# Shaping a minibinder against RecX

A lone phenylalanine sits amid the leucines, valines and alanines of our target site, with arginines and a lysine around the edges. The protein is RecX from Actinomycetes, a regulator of the recombinase RecA. Every structure and every effect on binding here comes from computation, with nothing measured in a laboratory.

The target sequence: MRARSRAELAQAMAKKAVPGAIIEAVLDRFEEAGLVDDAQFAGLWVEGQQRRMKSTRALKQELRLKGVDAEVVDEALAETADDADYQAASALARKKVRTMSALEPHVRYRRLAGALARRGFAPGLCHRVVSEVTEGVDDEGDRERP

The starting binder, 68 residues long: SNEALRARVQRLKDDLFSEIAALVRRLEEAAAANGGKDIEQIRRNARDLFRFLDREIAEQVAIKSQIP

Modelled complex:
Amino acid sequence: MRARSRAELAQAMAKKAVPGAIIEAVLDRFEEAGLVDDAQFAGLWVEGQQRRMKSTRALKQELRLKGVDAEVVDEALAETADDADYQAASALARKKVRTMSALEPHVRYRRLAGALARRGFAPGLCHRVVSEVTEGVDDEGDRERP
Amino acid sequence: SNEALRARVQRLKDDLFSEIAALVRRLEEAAAANGGKDIEQIRRNARDLFRFLDREIAEQVAIKSQIP
């Protein structure tokens, strides 16, 4: 059970053939009572998805698909750290590389880069992070910055 | 507070369900004047809507009660 955006609730009612005027009346009352709040929804979504190592671009697209206005999405994402994408991509790559020790190095490289790209990380960041994680002889162990 | 939330939710229920019931009655009256074949569907849709709203309100209250 999770919070829903105004648009998600509207869609649920529309699937039940509820007339649009009734949908809007219900949602206006839900907002008045504090039961629906897209700014709060966006903040909760970002917090919940940070543990899933998603890029800020992916989070923005998800929230926009859920019908949250662009300004509200941008405000929710403004609270993320400047290096949030690097930290998320690095954590994902470190987690996935543990299961790839048997792969040929160029296959491992492509699979890691693909996994990061599917999470919405920029191509340059993907290659930088994968290079850092797949340098098996780099005993620095330091994952802070390239 | 949770007391303030419960008061807002009760006001929501009183006002909204009364508004929807009035709209459903008008739809029933129009259907009756037009042969009456749609009345059972209108009633079924209304029951489904009220059930959905009761469930959704309870879920949103539970979520909101967990936020500091």

The binder meets the target with two helices and a tail. The first helix runs along the target's Ile22, Val26, Arg29, Phe30 and Ala33, while the second stretches from the target's Val18 past Leu9 and Phe30 to Met1, Leu35 and Gln40. Each step tries substitutions on the working design, the best binder so far.

## Step 1: E59Q

Does E59Q make a better or a worse binder? Neither: it is predicted to stay comparable, so we keep the starting design.

The binder's Glu59, on the second helix, rests against the target's Met1. Glutamine, similar in shape but uncharged, does the same, suggesting that this contact needs no charge. The binder's Ile67 also slips off the target's Gln40.

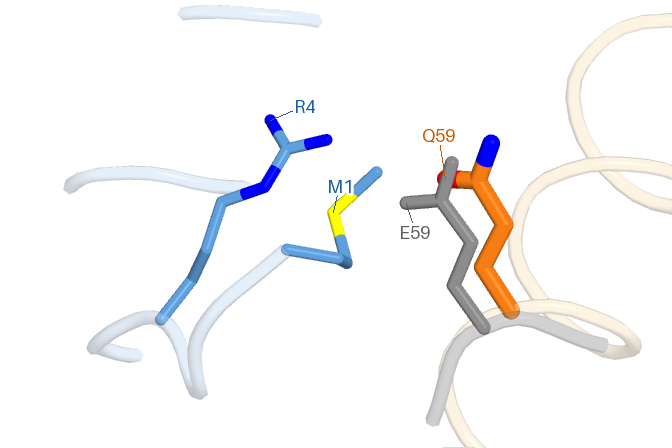
E59Q beside the target's Met1 and Arg4, with the old side chain gray, the new one orange and target residues blue. The close-ups each come from a single predicted structure, whose polar contacts are dashed; only those that persist from model to model count as bonds in the text.

## Step 2: D48N + L53V + E56Q

Is D48N + L53V + E56Q likely to make the binder stickier? No, predicted binding is about the same, and we leave the trio behind.

Binder position 48 makes no lasting contact either way. The shorter Val53 only grazes the target's Val26, and Gln56 leaves Leu9 to brush Phe30. The binder's Lys64 loses Leu35, but its Phe52 gains Val18 and its Gln60 gains Leu9 and Phe30, so the changes may cancel.

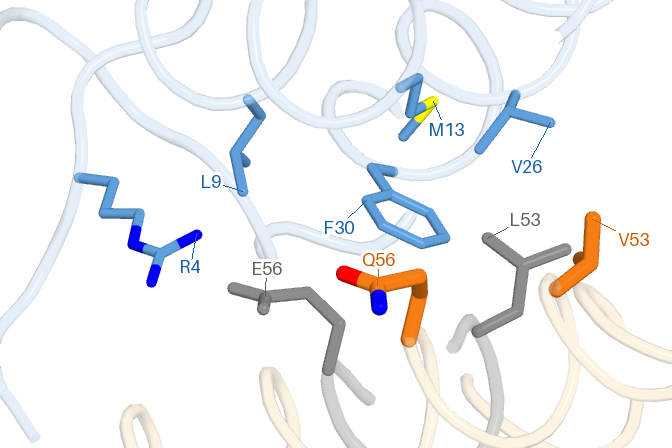
E56Q and L53V with the target's Arg4, Leu9, Met13, Val26 and Phe30.

## Step 3: E56R

What happens to predicted affinity with E56R? It falls sharply, and the substitution is dropped.

The binder's Glu56 lies against the target's Leu9, near Arg4. With arginine there, the binder has no reliable placement at all. The bulky guanidinium group may fit poorly here, but we have no trustworthy contacts to confirm it.

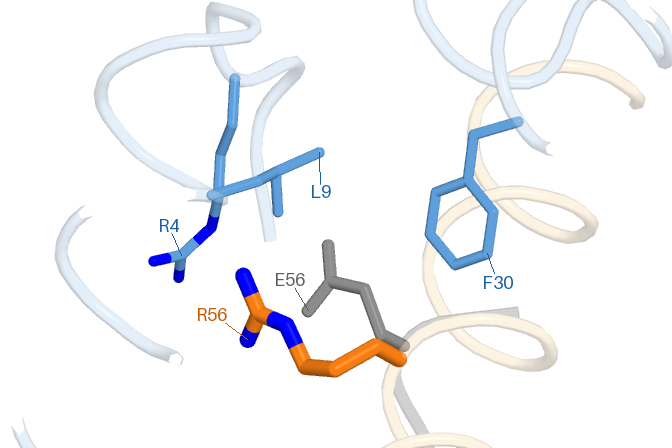
E56R with the target's Arg4, Leu9 and Phe30.

## Step 4: R8Q

Will R8Q let the binder engage the target more strongly? No, about as strongly in the prediction, so Arg8 stays.

On the first helix, the binder's Arg8 leans on the target's Ala33 and hydrogen-bonds to its backbone. Gln8 does neither, and the binder's Val9 and Leu12 lose Leu35 and Phe30, respectively. That hydrogen bond seems dispensable.

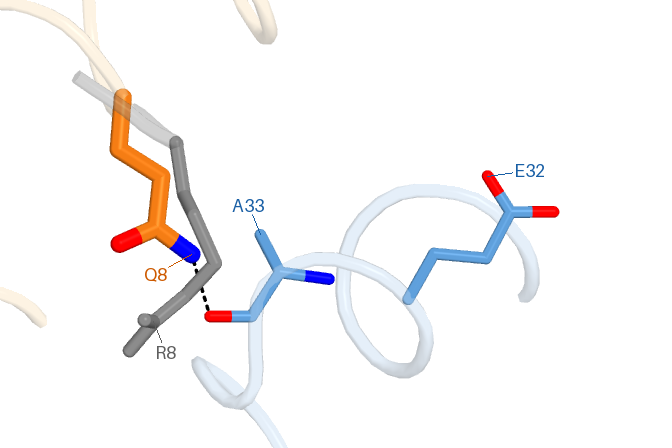
R8Q near the target's Glu32 and Ala33.

## Step 5: L16K

Does L16K lose or gain affinity? Neither, by the computation, and we retain leucine.

The binder's Leu16 covers the target's Val26 and Arg29. Lysine gives up Val26 and brings its positive charge close to Arg29, but forms a salt bridge with Glu32, while the binder's Ile20 picks up Val26. Attraction and repulsion plausibly offset each other.

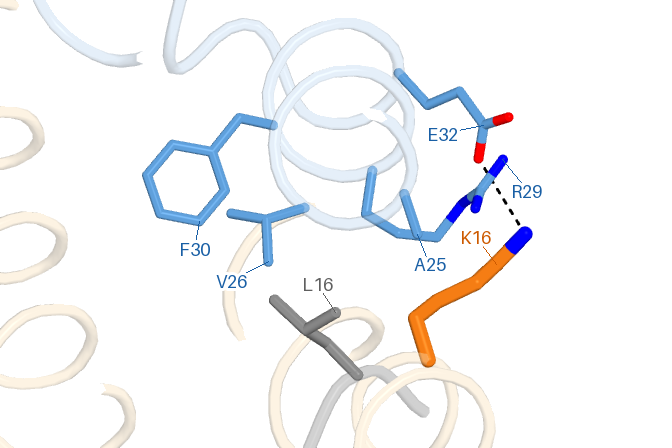
L16K among the target's Val26, Arg29, Phe30 and Glu32.

## Step 6: I67L

Is the binder better or worse with I67L? It is predicted to be better, and Leu67 joins the working design.

In the binder's tail, Ile67 touches the target's Gln40. Leucine keeps that contact and reaches Leu44 as well. It has the same atoms as isoleucine but branches farther from the backbone, which probably lets it meet this extra hydrophobic surface.

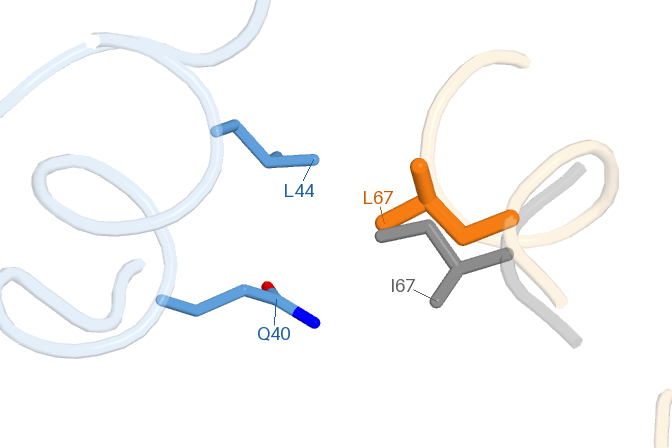
I67L with the target's Gln40 and Leu44.

## Step 7: L67F

Should we expect L67F to make the binder stickier? No, it is predicted to be less sticky, so Leu67 remains.

The binder's Phe67 still meets the target's Leu44 but loses Gln40. A flat, rigid ring apparently suits this spot less well than leucine's branched tip, despite offering more surface.

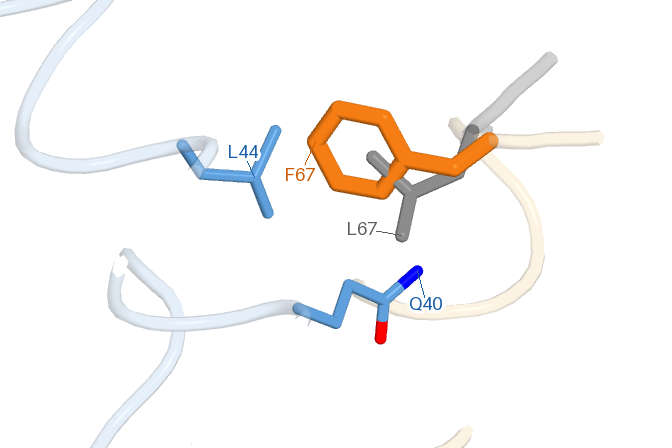
L67F with the target's Gln40 and Leu44.

## Step 8: K64E

How does predicted affinity respond to K64E? It plunges, and we discard the substitution.

Near the end of the second helix, the binder's Lys64 lays its chain on the target's Leu35 and hydrogen-bonds to Gln40. The glutamate variant has no dependable bound structure. Shorter and unable to donate a hydrogen bond, glutamate probably cannot take over lysine's job.

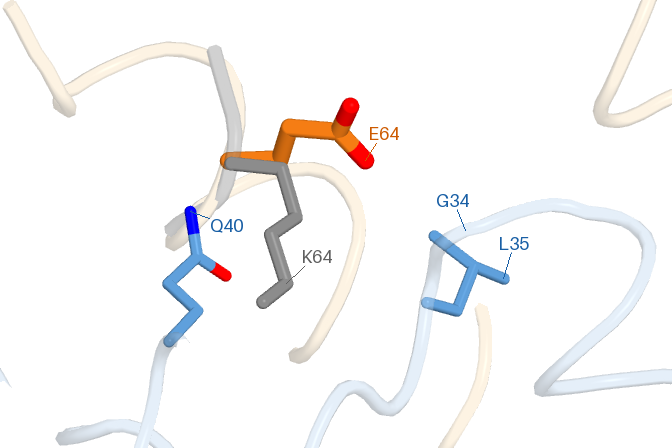
K64E near the target's Gly34, Leu35 and Gln40.

## Step 9: I20N + I57Y + K64F

Will I20N + I57Y + K64F strengthen the binder's hold? No, the modelled hold is far weaker, and none is kept.

No convincing complex emerges. The binder's Ile20, which touches the target's Ile22, turns polar; Ile57, nestled against Phe30 and Leu35, becomes a large ring; and position 64 can no longer hydrogen-bond to Gln40 with its side chain. Any of these could be responsible.

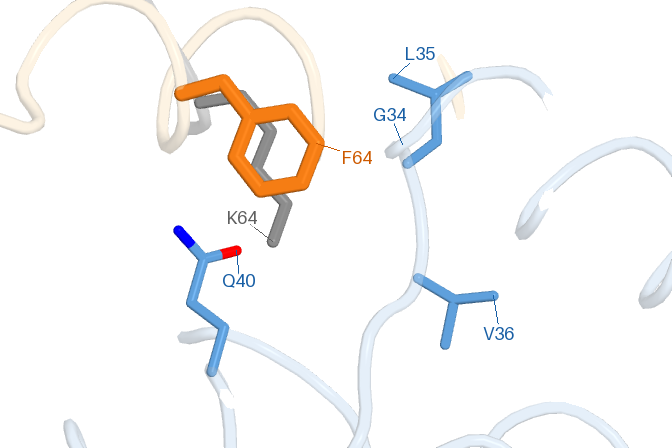
K64F near the target's Gly34, Leu35, Val36 and Gln40.

## Step 10: L23R

Does L23R gain or lose affinity against the working design? It gains predicted affinity, and we carry Arg23 forward.

The binder's Leu23, on the first helix, sits against the target's Ile22, and so does arginine. Elsewhere, the binder's Leu49 gains Met13. Arginine may cover Ile22 with its hydrocarbon stem while its charge faces water, though the contacts explain the gain only in part.

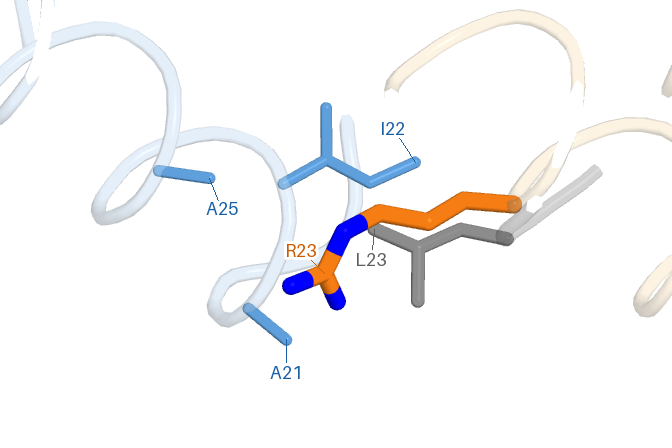
L23R beside the target's Ala21, Ile22 and Ala25.

## Step 11: R8L + N45D + E59G

Does R8L + N45D + E59G give a better or a worse binder? A much worse one in the prediction, so all three are dropped.

The binder's Leu8 loses the hydrogen bond and hardly reaches the target's Ala33, Asp45 loses a faint touch on Ala17, and Gly59 scarcely meets Met1. Since step 4 tolerates losing that bond, we might suspect glycine, which destabilizes helices, but nothing isolates it.

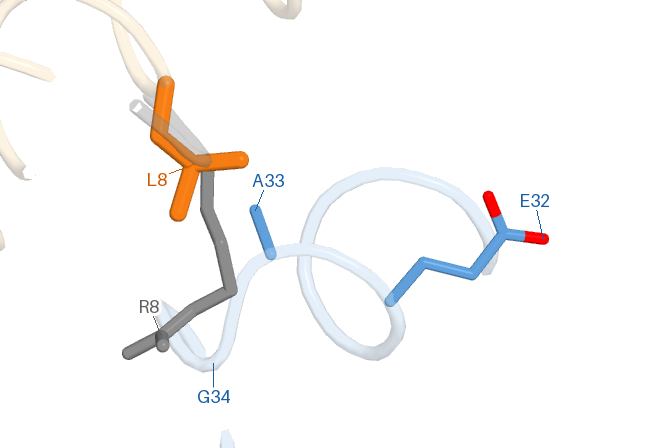
R8L near the target's Glu32, Ala33 and Gly34.

## Step 12: L5I + R8F + E59K

Is L5I + R8F + E59K likely to add stickiness? No, the prediction is essentially unchanged, as is the working design.

The binder's Ile5 gives up light contacts with the target's Ala33 and Leu35. Phe8 rests on Ala33 without a hydrogen bond, and Lys59 keeps Met1 despite approaching the like charge of Arg4. These positions appear to allow varied chemistry.

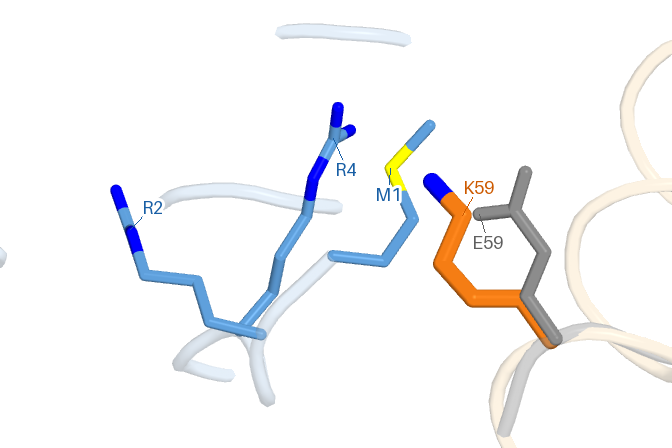
E59K with the target's Met1, Arg2 and Arg4.

## Step 13: E56I

Which way does predicted affinity move with E56I? It falls, so Glu56 stays.

In this comparison, the binder's Glu56 touches the target's Leu9 and Phe30 and forms a salt bridge with Arg4. Isoleucine keeps only Phe30. The binder's Leu12 also loses Ala33 and Leu35, and its Leu16 loses Phe30, despite new contacts elsewhere. A stubby, purely hydrophobic side chain may suit this partly polar spot poorly.

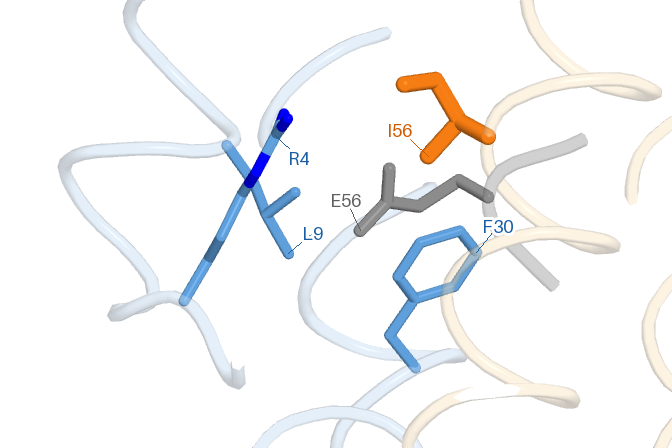
E56I with the target's Arg4, Leu9 and Phe30.

## Step 14: L5A + R23F + L27E

Will L5A + R23F + L27E let the binder engage more strongly? No, less strongly as computed, and we set it aside.

The binder's Phe23 touches the target's Pro19 as well as Ile22, but Ala5 and Glu27 lose the leucines' glancing contacts. Also gone are the binder's Arg8 hydrogen bond, its Leu12 contact with Phe30 and its Leu49 contact with Met13. We cannot assign the loss to one substitution.

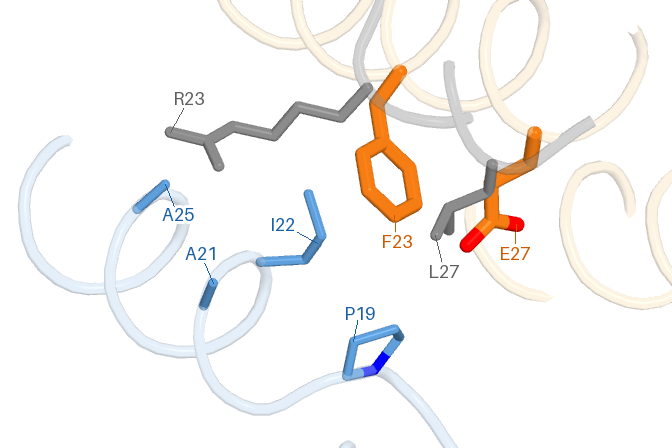
R23F and L27E near the target's Pro19, Ala21, Ile22 and Ala25.

## Step 15: L12T + L27K + I63F

Is affinity lost or gained with L12T + L27K + I63F? Neither is predicted, so the working design stands.

The binder's small, polar Thr12 keeps the target's Arg29 and Ala33 but loses Phe30 and Leu35. Lys27 skims Pro19, as leucine does. Phe63 adds Ala3 and Leu44 to isoleucine's Met1 and Arg2, perhaps making up for the packing lost at position 12.

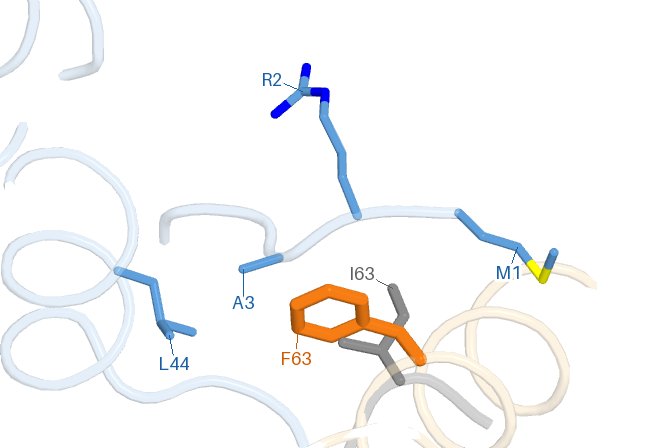
I63F with the target's Met1, Arg2, Ala3 and Leu44.

## Step 16: L5F + L12M + F52W

Does L5F + L12M + F52W make a better or a worse binder? A better one, by prediction, and all three enter the working design.

The binder's Trp52 keeps the target's Ala12, Met13 and Lys16 and extends to Leu9. Met12 holds Arg29, Phe30 and Ala33 but releases Leu35, while Phe5 only brushes Ala33 through Leu35. A salt bridge from the binder's Asp15 to Arg29 disappears. Tryptophan's broader ring is a plausible contributor, but the credit belongs to the set.

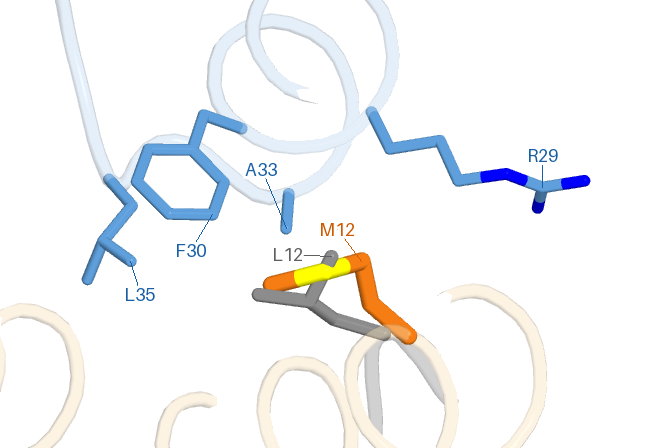
L12M among the target's Arg29, Phe30, Ala33 and Leu35.

## Step 17: E56K

Is E56K likely to make the binder stickier? No, predicted binding holds steady, and we keep glutamate.

The binder's Lys56 still lies on the target's Leu9, although its charge sits near Arg4. Positive charge alone is therefore unlikely to explain step 3. What lysine and glutamate share is a flexible, unbranched stem with a polar tip.

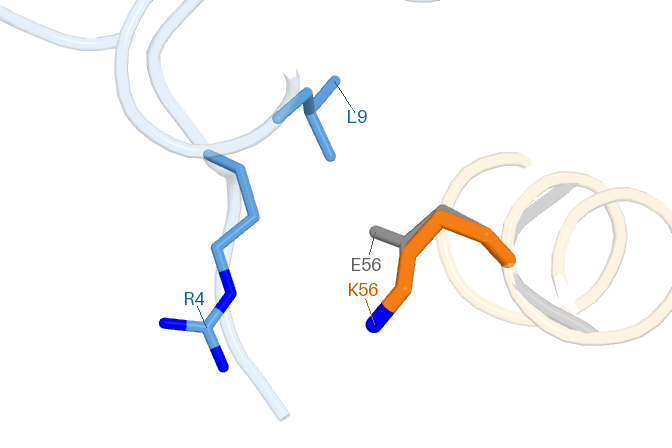
E56K with the target's Arg4 and Leu9.

## What RecX asks of a binder

The best design overall comes from step 16 and carries L5F + L12M + L23R + F52W + I67L. It is predicted to bind far better than the start, with a confidently modelled interface.

Its sequence: SNEAFRARVQRMKDDLFSEIAARVRRLEEAAAANGGKDIEQIRRNARDLFRWLDREIAEQVAIKSQLP

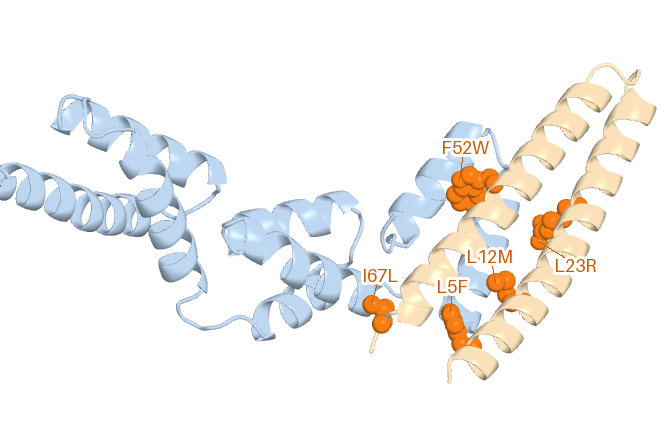
The final complex, with the target pale blue, the binder pale orange and side chains that differ from the start as orange spheres.

The predictions favor a hydrophobic center, with the binder's Met12, Leu16, Leu53 and Ile57 surrounding the target's Phe30. Beside it, the binder's Leu49 and Trp52 cover the surface from Leu9 to Val18, and its Ile63 meets Met1 and Arg2. At the edges, they favor binder Lys64 for Leu35 and Gln40, leucine at 67 for Leu44, and arginine at 23 over Ile22. The binder's Glu19 pairs with Arg29 and its Gln60 hydrogen-bonds to the backbone of Arg2, though neither is tested.

Binder position 56 seems to want a flexible side chain with a polar tip, such as glutamate or lysine, while positions 8 and 59 allow more variety. The predictions argue against arginine or isoleucine at 56, glutamate at 64 and phenylalanine at 67. Glycine at 59, asparagine at 20, tyrosine at 57 and phenylalanine at 64 also call for caution, although each fares badly only in combination with other substitutions.